Researcher: The target is a Bacillota protein containing a ribosomal protein eL8/eL30/eS12/Gadd45 domain.

Target sequence: MERLNSKPHVVGLKQSGKAVRSGTAELAYIARDADMHVVFPFEKLCETKNIPIVYVNNMKELAKACRVDVPTAVAVLLTK

Starting antibody Fv, with heavy (HC) and light (LC) chains each numbered sequentially: VH: EVKLVESGGGLVQPGGSLRLACATSGFDFDEFGLSWVRQPPGKALEWLGFIAPEVLDFTTEYSASVKGRFTISRDNSQSSLYLQMNTLRAEDSATYYCAREDEEEPSIFEYWGQGTLVTVSA VL: DIVMTQSPSSLAVSAGEKVTMNCKSSQSLLVEYLGKNRLAWYQQKPGQSPKLLIYWGSTRYSGVPDRFTGSGSGTDFALTISSVQAEDLAVYYCKQSNSSITFGGGTKLEIK

Modeller: The complexes and the binding outcomes drawn from them are all computed, not measured.

Researcher: HC S107 in CDR-H3 hydrogen-bonds to target D35, and LC Y33 in CDR-L1 rests against target N58. Would HC S107->Y/LC Y33->S be a step backward?

Modeller: Yes, predicted binding worsens sharply. The mutant has no reliable docked position, so its contacts are unknown. Tyrosine may be too bulky for serine's place beside D35, but this pair cannot separate the two mutations.

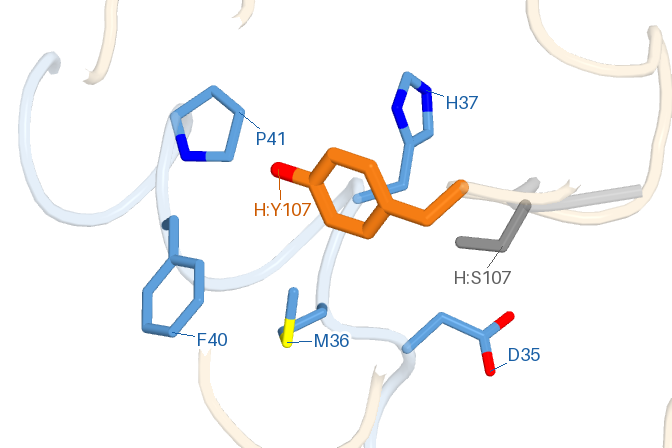
HC S107->Y near target D35, M36 and H37, with the old side chain gray, the new one orange and target residues blue. Only one of the repeated predictions is pictured each time, with dashes for its possible hydrogen bonds; the text follows the consensus of the predictions, so the two can differ.

Researcher: Back on the starting design, HC E31 in CDR-H1 grazes target K14, and HC D57 in CDR-H2 contacts target L45. Does HC E31->D/D57->E raise, lower or preserve binding?

Modeller: It raises predicted binding, and this becomes the best design so far. HC D31 forms a salt bridge with K14. HC E57 keeps L45 and adds salt bridges to target R21 and K49, probably because glutamate reaches one carbon farther. Both acids suit this basic surface, and either could be responsible.

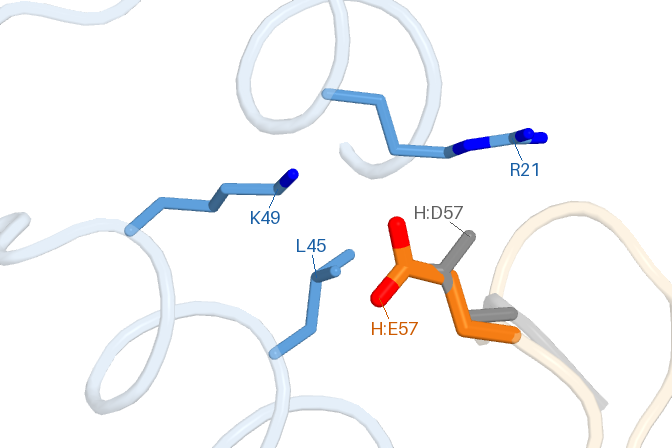
HC D57->E with target R21, L45 and K49.

Researcher: HC V55 in CDR-H2 lies against target G17 and K18. My claim is that HC V55->I beats the best design so far. Agree or disagree?

Modeller: Disagree; it is predicted to be about equal, so valine stays. Isoleucine touches the same residues on that helix, and its extra carbon apparently finds little to fill.

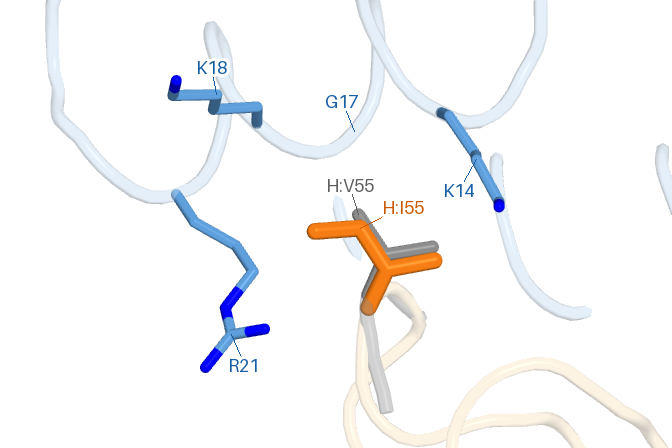
HC V55->I beside target K14, G17, K18 and R21.

Researcher: HC P106 in CDR-H3 sits against target D35, H37 and V38, while LC V31 in CDR-L1 touches target D33. Would HC P106->H/LC V31->H strengthen the grip?

Modeller: No, the predicted grip is far weaker, and the pair is dropped. The binding arrangement is too uncertain to read contacts from. Larger polar rings may crowd these sites, and losing proline may loosen CDR-H3.

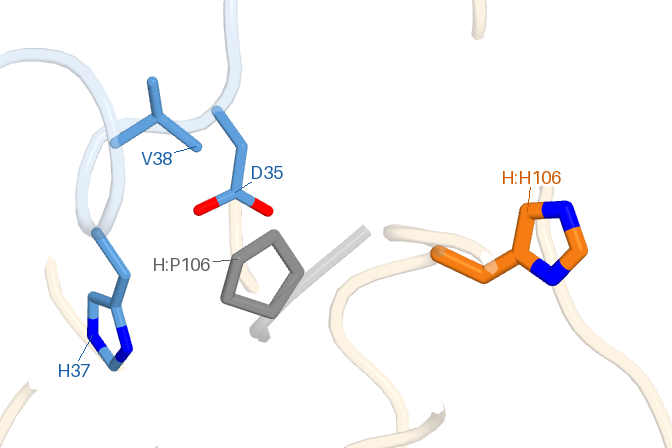
HC P106->H laid onto the earlier design's pose, near target D35, H37 and V38.

Researcher: HC D31 has its salt bridge to target K14, and HC S107 hydrogen-bonds to target D35 through both backbone and side chain. How do you rate HC D31->Y/S107->L?

Modeller: Very harmful, by prediction, so both old residues stay. No dependable complex emerges. Tyrosine lacks the charge to pair with K14, and leucine has no hydroxyl to offer D35; either could contribute.

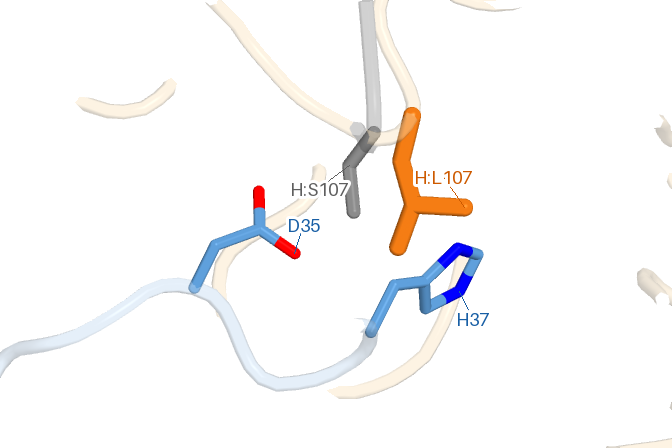
HC S107->L laid onto the earlier design's pose, beside target D35 and H37.

Researcher: Alongside the bridge from HC D31 to target K14, HC E54 in CDR-H2 makes a backbone hydrogen bond to target R21. Would HC D31->T/E54->Q be a step backward?

Modeller: Yes, a large predicted step back, and it is not kept. HC T31 has no lasting target contact, and HC Q54 only brushes R21. Removing two negative charges facing a basic helix plausibly weakens attraction. However, HC E103 picks up a bridge to K14, so the contacts only partly explain the size of the drop.

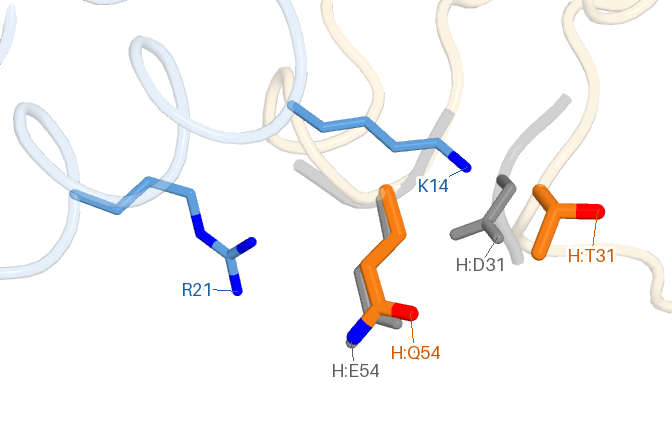
HC D31->T/E54->Q with target K14 and R21.

Researcher: LC Y33 still rests against target N58. On its own, does LC Y33->S raise, lower or preserve binding?

Modeller: It raises predicted binding, giving a new best design so far. Serine keeps the N58 contact and adds a hydrogen bond to target D33. A small hydroxyl-bearing side chain seems to suit these polar loops better than a large ring. This also points to HC S107->Y as the trouble in the first mutant, although the background differed.

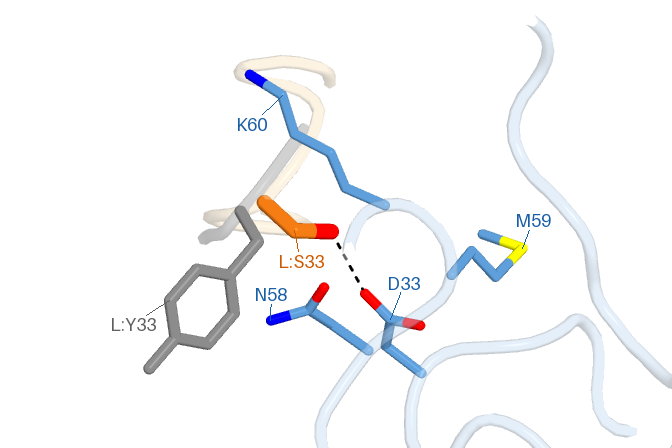
LC Y33->S among target D33, N58, M59 and K60.

Researcher: HC F50 in CDR-H2 presses against target H37 and P41. I claim HC F50->I makes a better binder. Do you agree?

Modeller: I disagree; it is predicted to bind worse, so phenylalanine stays. Isoleucine loses P41 and hardly reaches H37. Neighbors pick up contacts with H37, but these apparently cannot replace a broad aromatic face spanning both target rings.

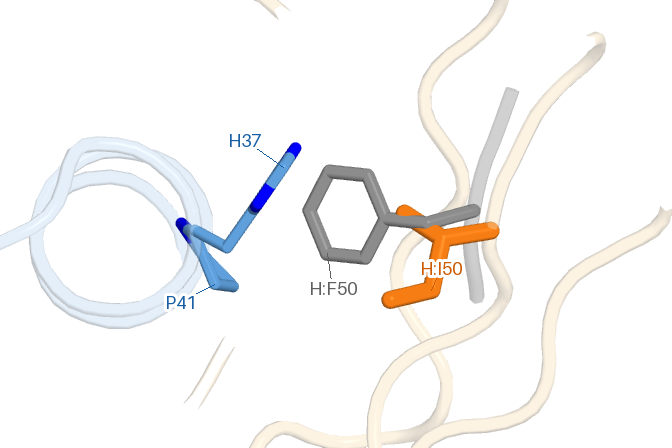
HC F50->I opposite target H37 and P41.

Researcher: HC V55 now touches target K14, G17 and K18, and HC E105 in CDR-H3 sits against the like-charged target D35. Would HC V55->I/E105->S tighten the hold?

Modeller: No, predicted binding stays roughly where it was, and neither is adopted. Isoleucine keeps G17 and K18. Serine removes the repulsion but makes no consistent contact, and HC P106 slips off target D35 and H37, so gains and losses may cancel. HC E103 also replaces HC D31 as the partner of K14.

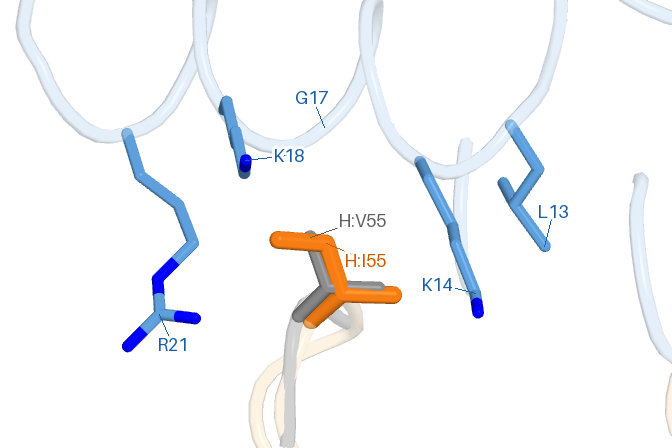
HC V55->I near target L13, K14, G17, K18 and R21.

Researcher: HC S107 hydrogen-bonds to target D35. LC R38 in CDR-L1 leans on D35 too, and hydrogen-bonds to the backbone of target D33. What is your rating of HC S107->H/LC R38->W?

Modeller: Most likely very harmful to modelled binding; the pair is set aside. Histidine keeps the backbone bond to D35 but not the side-chain one. Tryptophan lies against target A34 and D35 without bonding to D33. Swapping a hydroxyl and a positive charge for rings probably leaves this acidic loop poorly partnered.

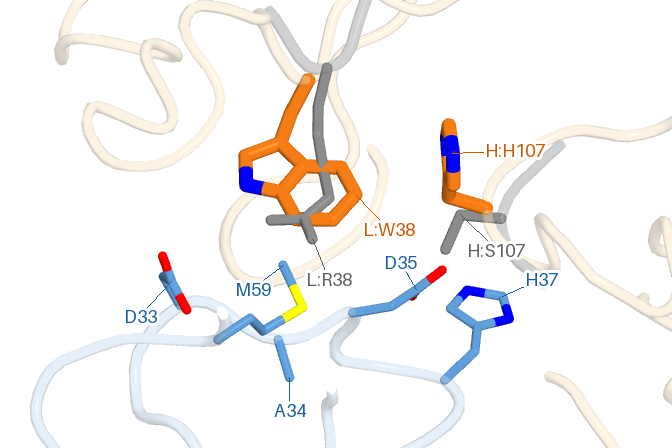
HC S107->H/LC R38->W around target D33, A34, D35 and H37.

Researcher: HC T59 in CDR-H2 contacts target P41 and K44, and HC S107 retains its bonds to target D35. Would HC T59->I/S107->K set the binder back?

Modeller: Yes, predicted binding worsens, so neither carries forward. Isoleucine extends its contacts to target F40 and L45. Lysine, despite its charge, does not pair with D35. It lies against target H37 and V38, while HC P106 loses its hold on all three. The long side chain may displace the loop, masking any benefit from isoleucine.

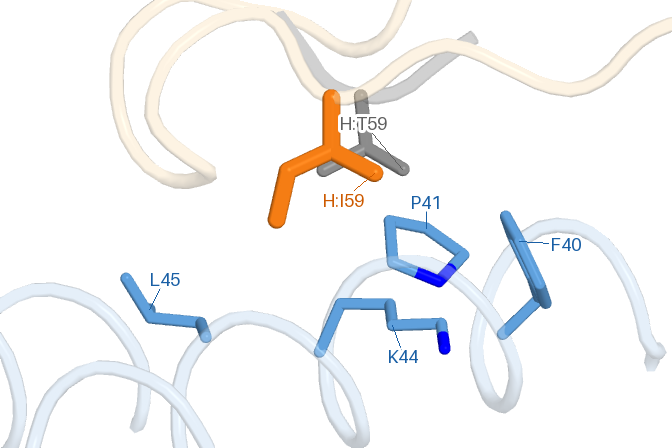
HC T59->I beside target F40, P41, K44 and L45.

Researcher: HC G33 in CDR-H1 has no regular target contact, and HC A52 in CDR-H2 touches target P41. Is binding raised, lowered or preserved by HC G33->V/A52->S?

Modeller: Raised, in the prediction, making this the best design so far. Valine still makes no lasting contact and serine still touches P41, so their own contacts do not explain it. Elsewhere, HC S107 gains a hydrogen bond to target H37, LC R38 forms a salt bridge with target D35, and HC E105 no longer crowds D35. The mutations may act indirectly by reshaping the loops.

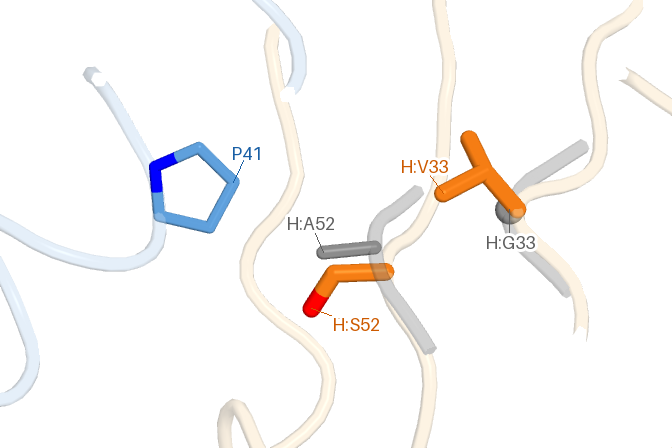
HC G33->V/A52->S with target P41.

Researcher: Neither HC F109 in CDR-H3 nor LC S100 in CDR-L3 stays in touch with the target. Suppose I claim HC F109->L/LC S100->P improves binding. Agree or disagree?

Modeller: Disagree; predicted binding is about equal, and the design is unchanged. Leucine remains out of contact, while proline reaches target M36. That added nonpolar contact may be too peripheral to matter.

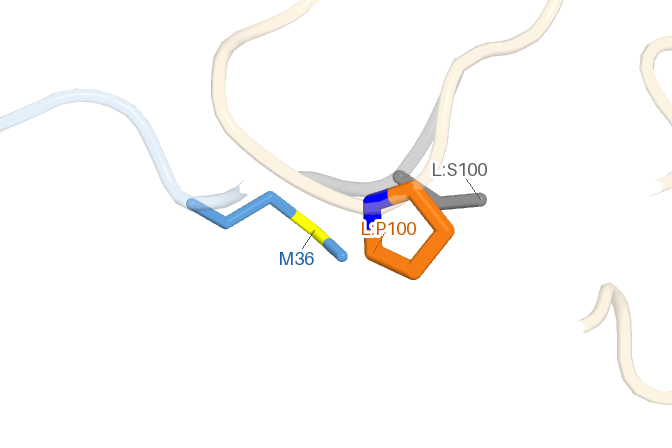
LC S100->P beside target M36.

Researcher: In the current design, HC V55 sits against target G17 and K18. Would HC V55->I strengthen the grip here?

Modeller: No, the predicted grip is much the same, so valine remains. Isoleucine keeps both contacts and also reaches target R21. Either branched side chain seems adequate for this stretch of helix.

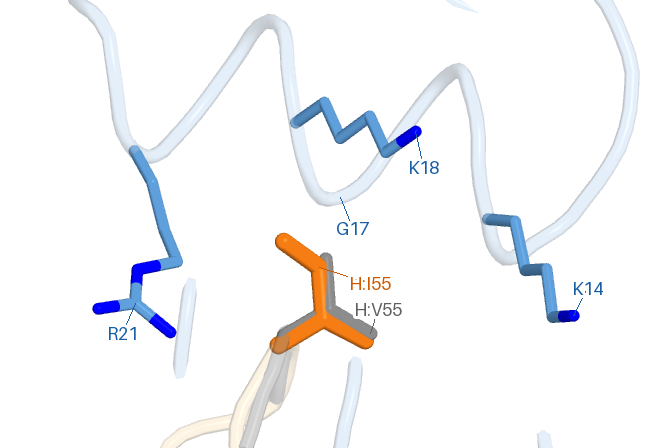
HC V55->I with target K14, G17, K18 and R21.

Researcher: HC S35 in CDR-H1 just skims target H37, while HC E101 in CDR-H3 rests against H37 and hydrogen-bonds to it. How would you rate HC S35->K/E101->L?

Modeller: Strongly harmful, the prediction suggests, and it is discarded. Lysine finds no stable target partner. Leucine touches H37 but cannot hydrogen-bond through its side chain, and HC W47 and HC S107 lose their packing and hydrogen bond with H37, respectively. The histidine probably needs polar partners, though lysine may also disturb the site.

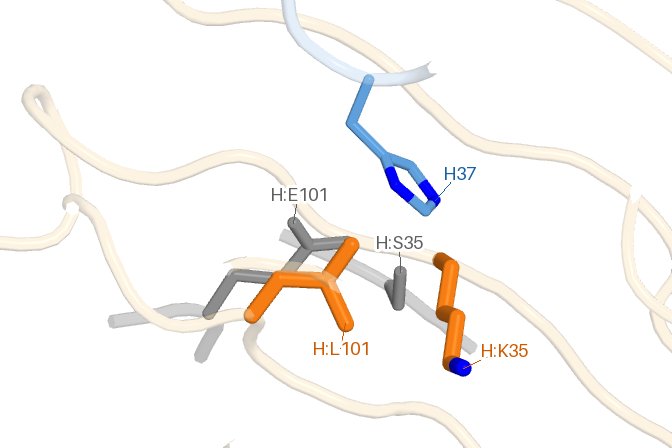
HC S35->K/E101->L around target H37.

Researcher: Which design comes out best overall?

Modeller: The one carrying HC E31->D/G33->V/A52->S/D57->E and LC Y33->S. It is predicted to bind far better than the start, with a confidently modelled interface.

Its sequence: VH: EVKLVESGGGLVQPGGSLRLACATSGFDFDDFVLSWVRQPPGKALEWLGFISPEVLEFTTEYSASVKGRFTISRDNSQSSLYLQMNTLRAEDSATYYCAREDEEEPSIFEYWGQGTLVTVSA VL: DIVMTQSPSSLAVSAGEKVTMNCKSSQSLLVESLGKNRLAWYQQKPGQSPKLLIYWGSTRYSGVPDRFTGSGSGTDFALTISSVQAEDLAVYYCKQSNSSITFGGGTKLEIK

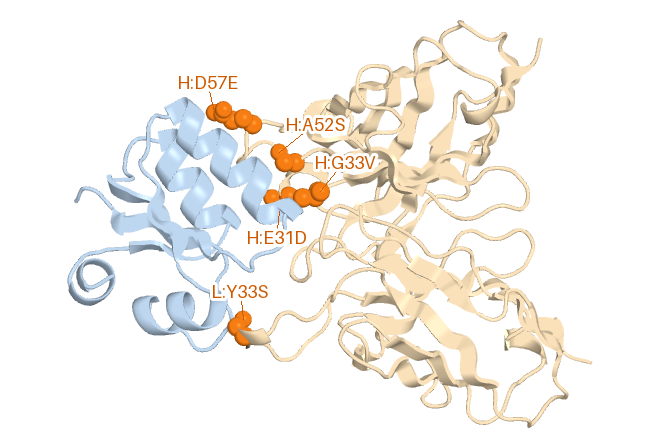
The whole final complex, with the target pale blue, the binder pale orange and side chains that differ from the start as orange spheres.

Researcher: What does this target want from a binder?

Modeller: The predictions favor acids facing its basic helices: HC E57 between target R21 and K49, HC D31 near K14, and HC E54 beside R21. Around target H37 and P41, they favor an aromatic at HC F50, with hydrogen bonds to H37 from HC E101 and S107. HC W47, L56 and P106 supply surrounding nonpolar contact, and valine or isoleucine serves at HC 55.

At target D33 and D35, they favor small hydroxyl groups at LC S33 and HC S107, plus the positive charge of LC R38. HC V33 and S52 are favored as a pair, for unclear reasons.

They disfavor losing the ring at HC 50 or stripping the acids facing K14, R21 and H37. Every mutant with a larger residue at HC 107 also fares worse, although each carries a second mutation. Extra nonpolar contact brings no predicted gain by itself here; matching charges and hydrogen-bond partners appears to matter more.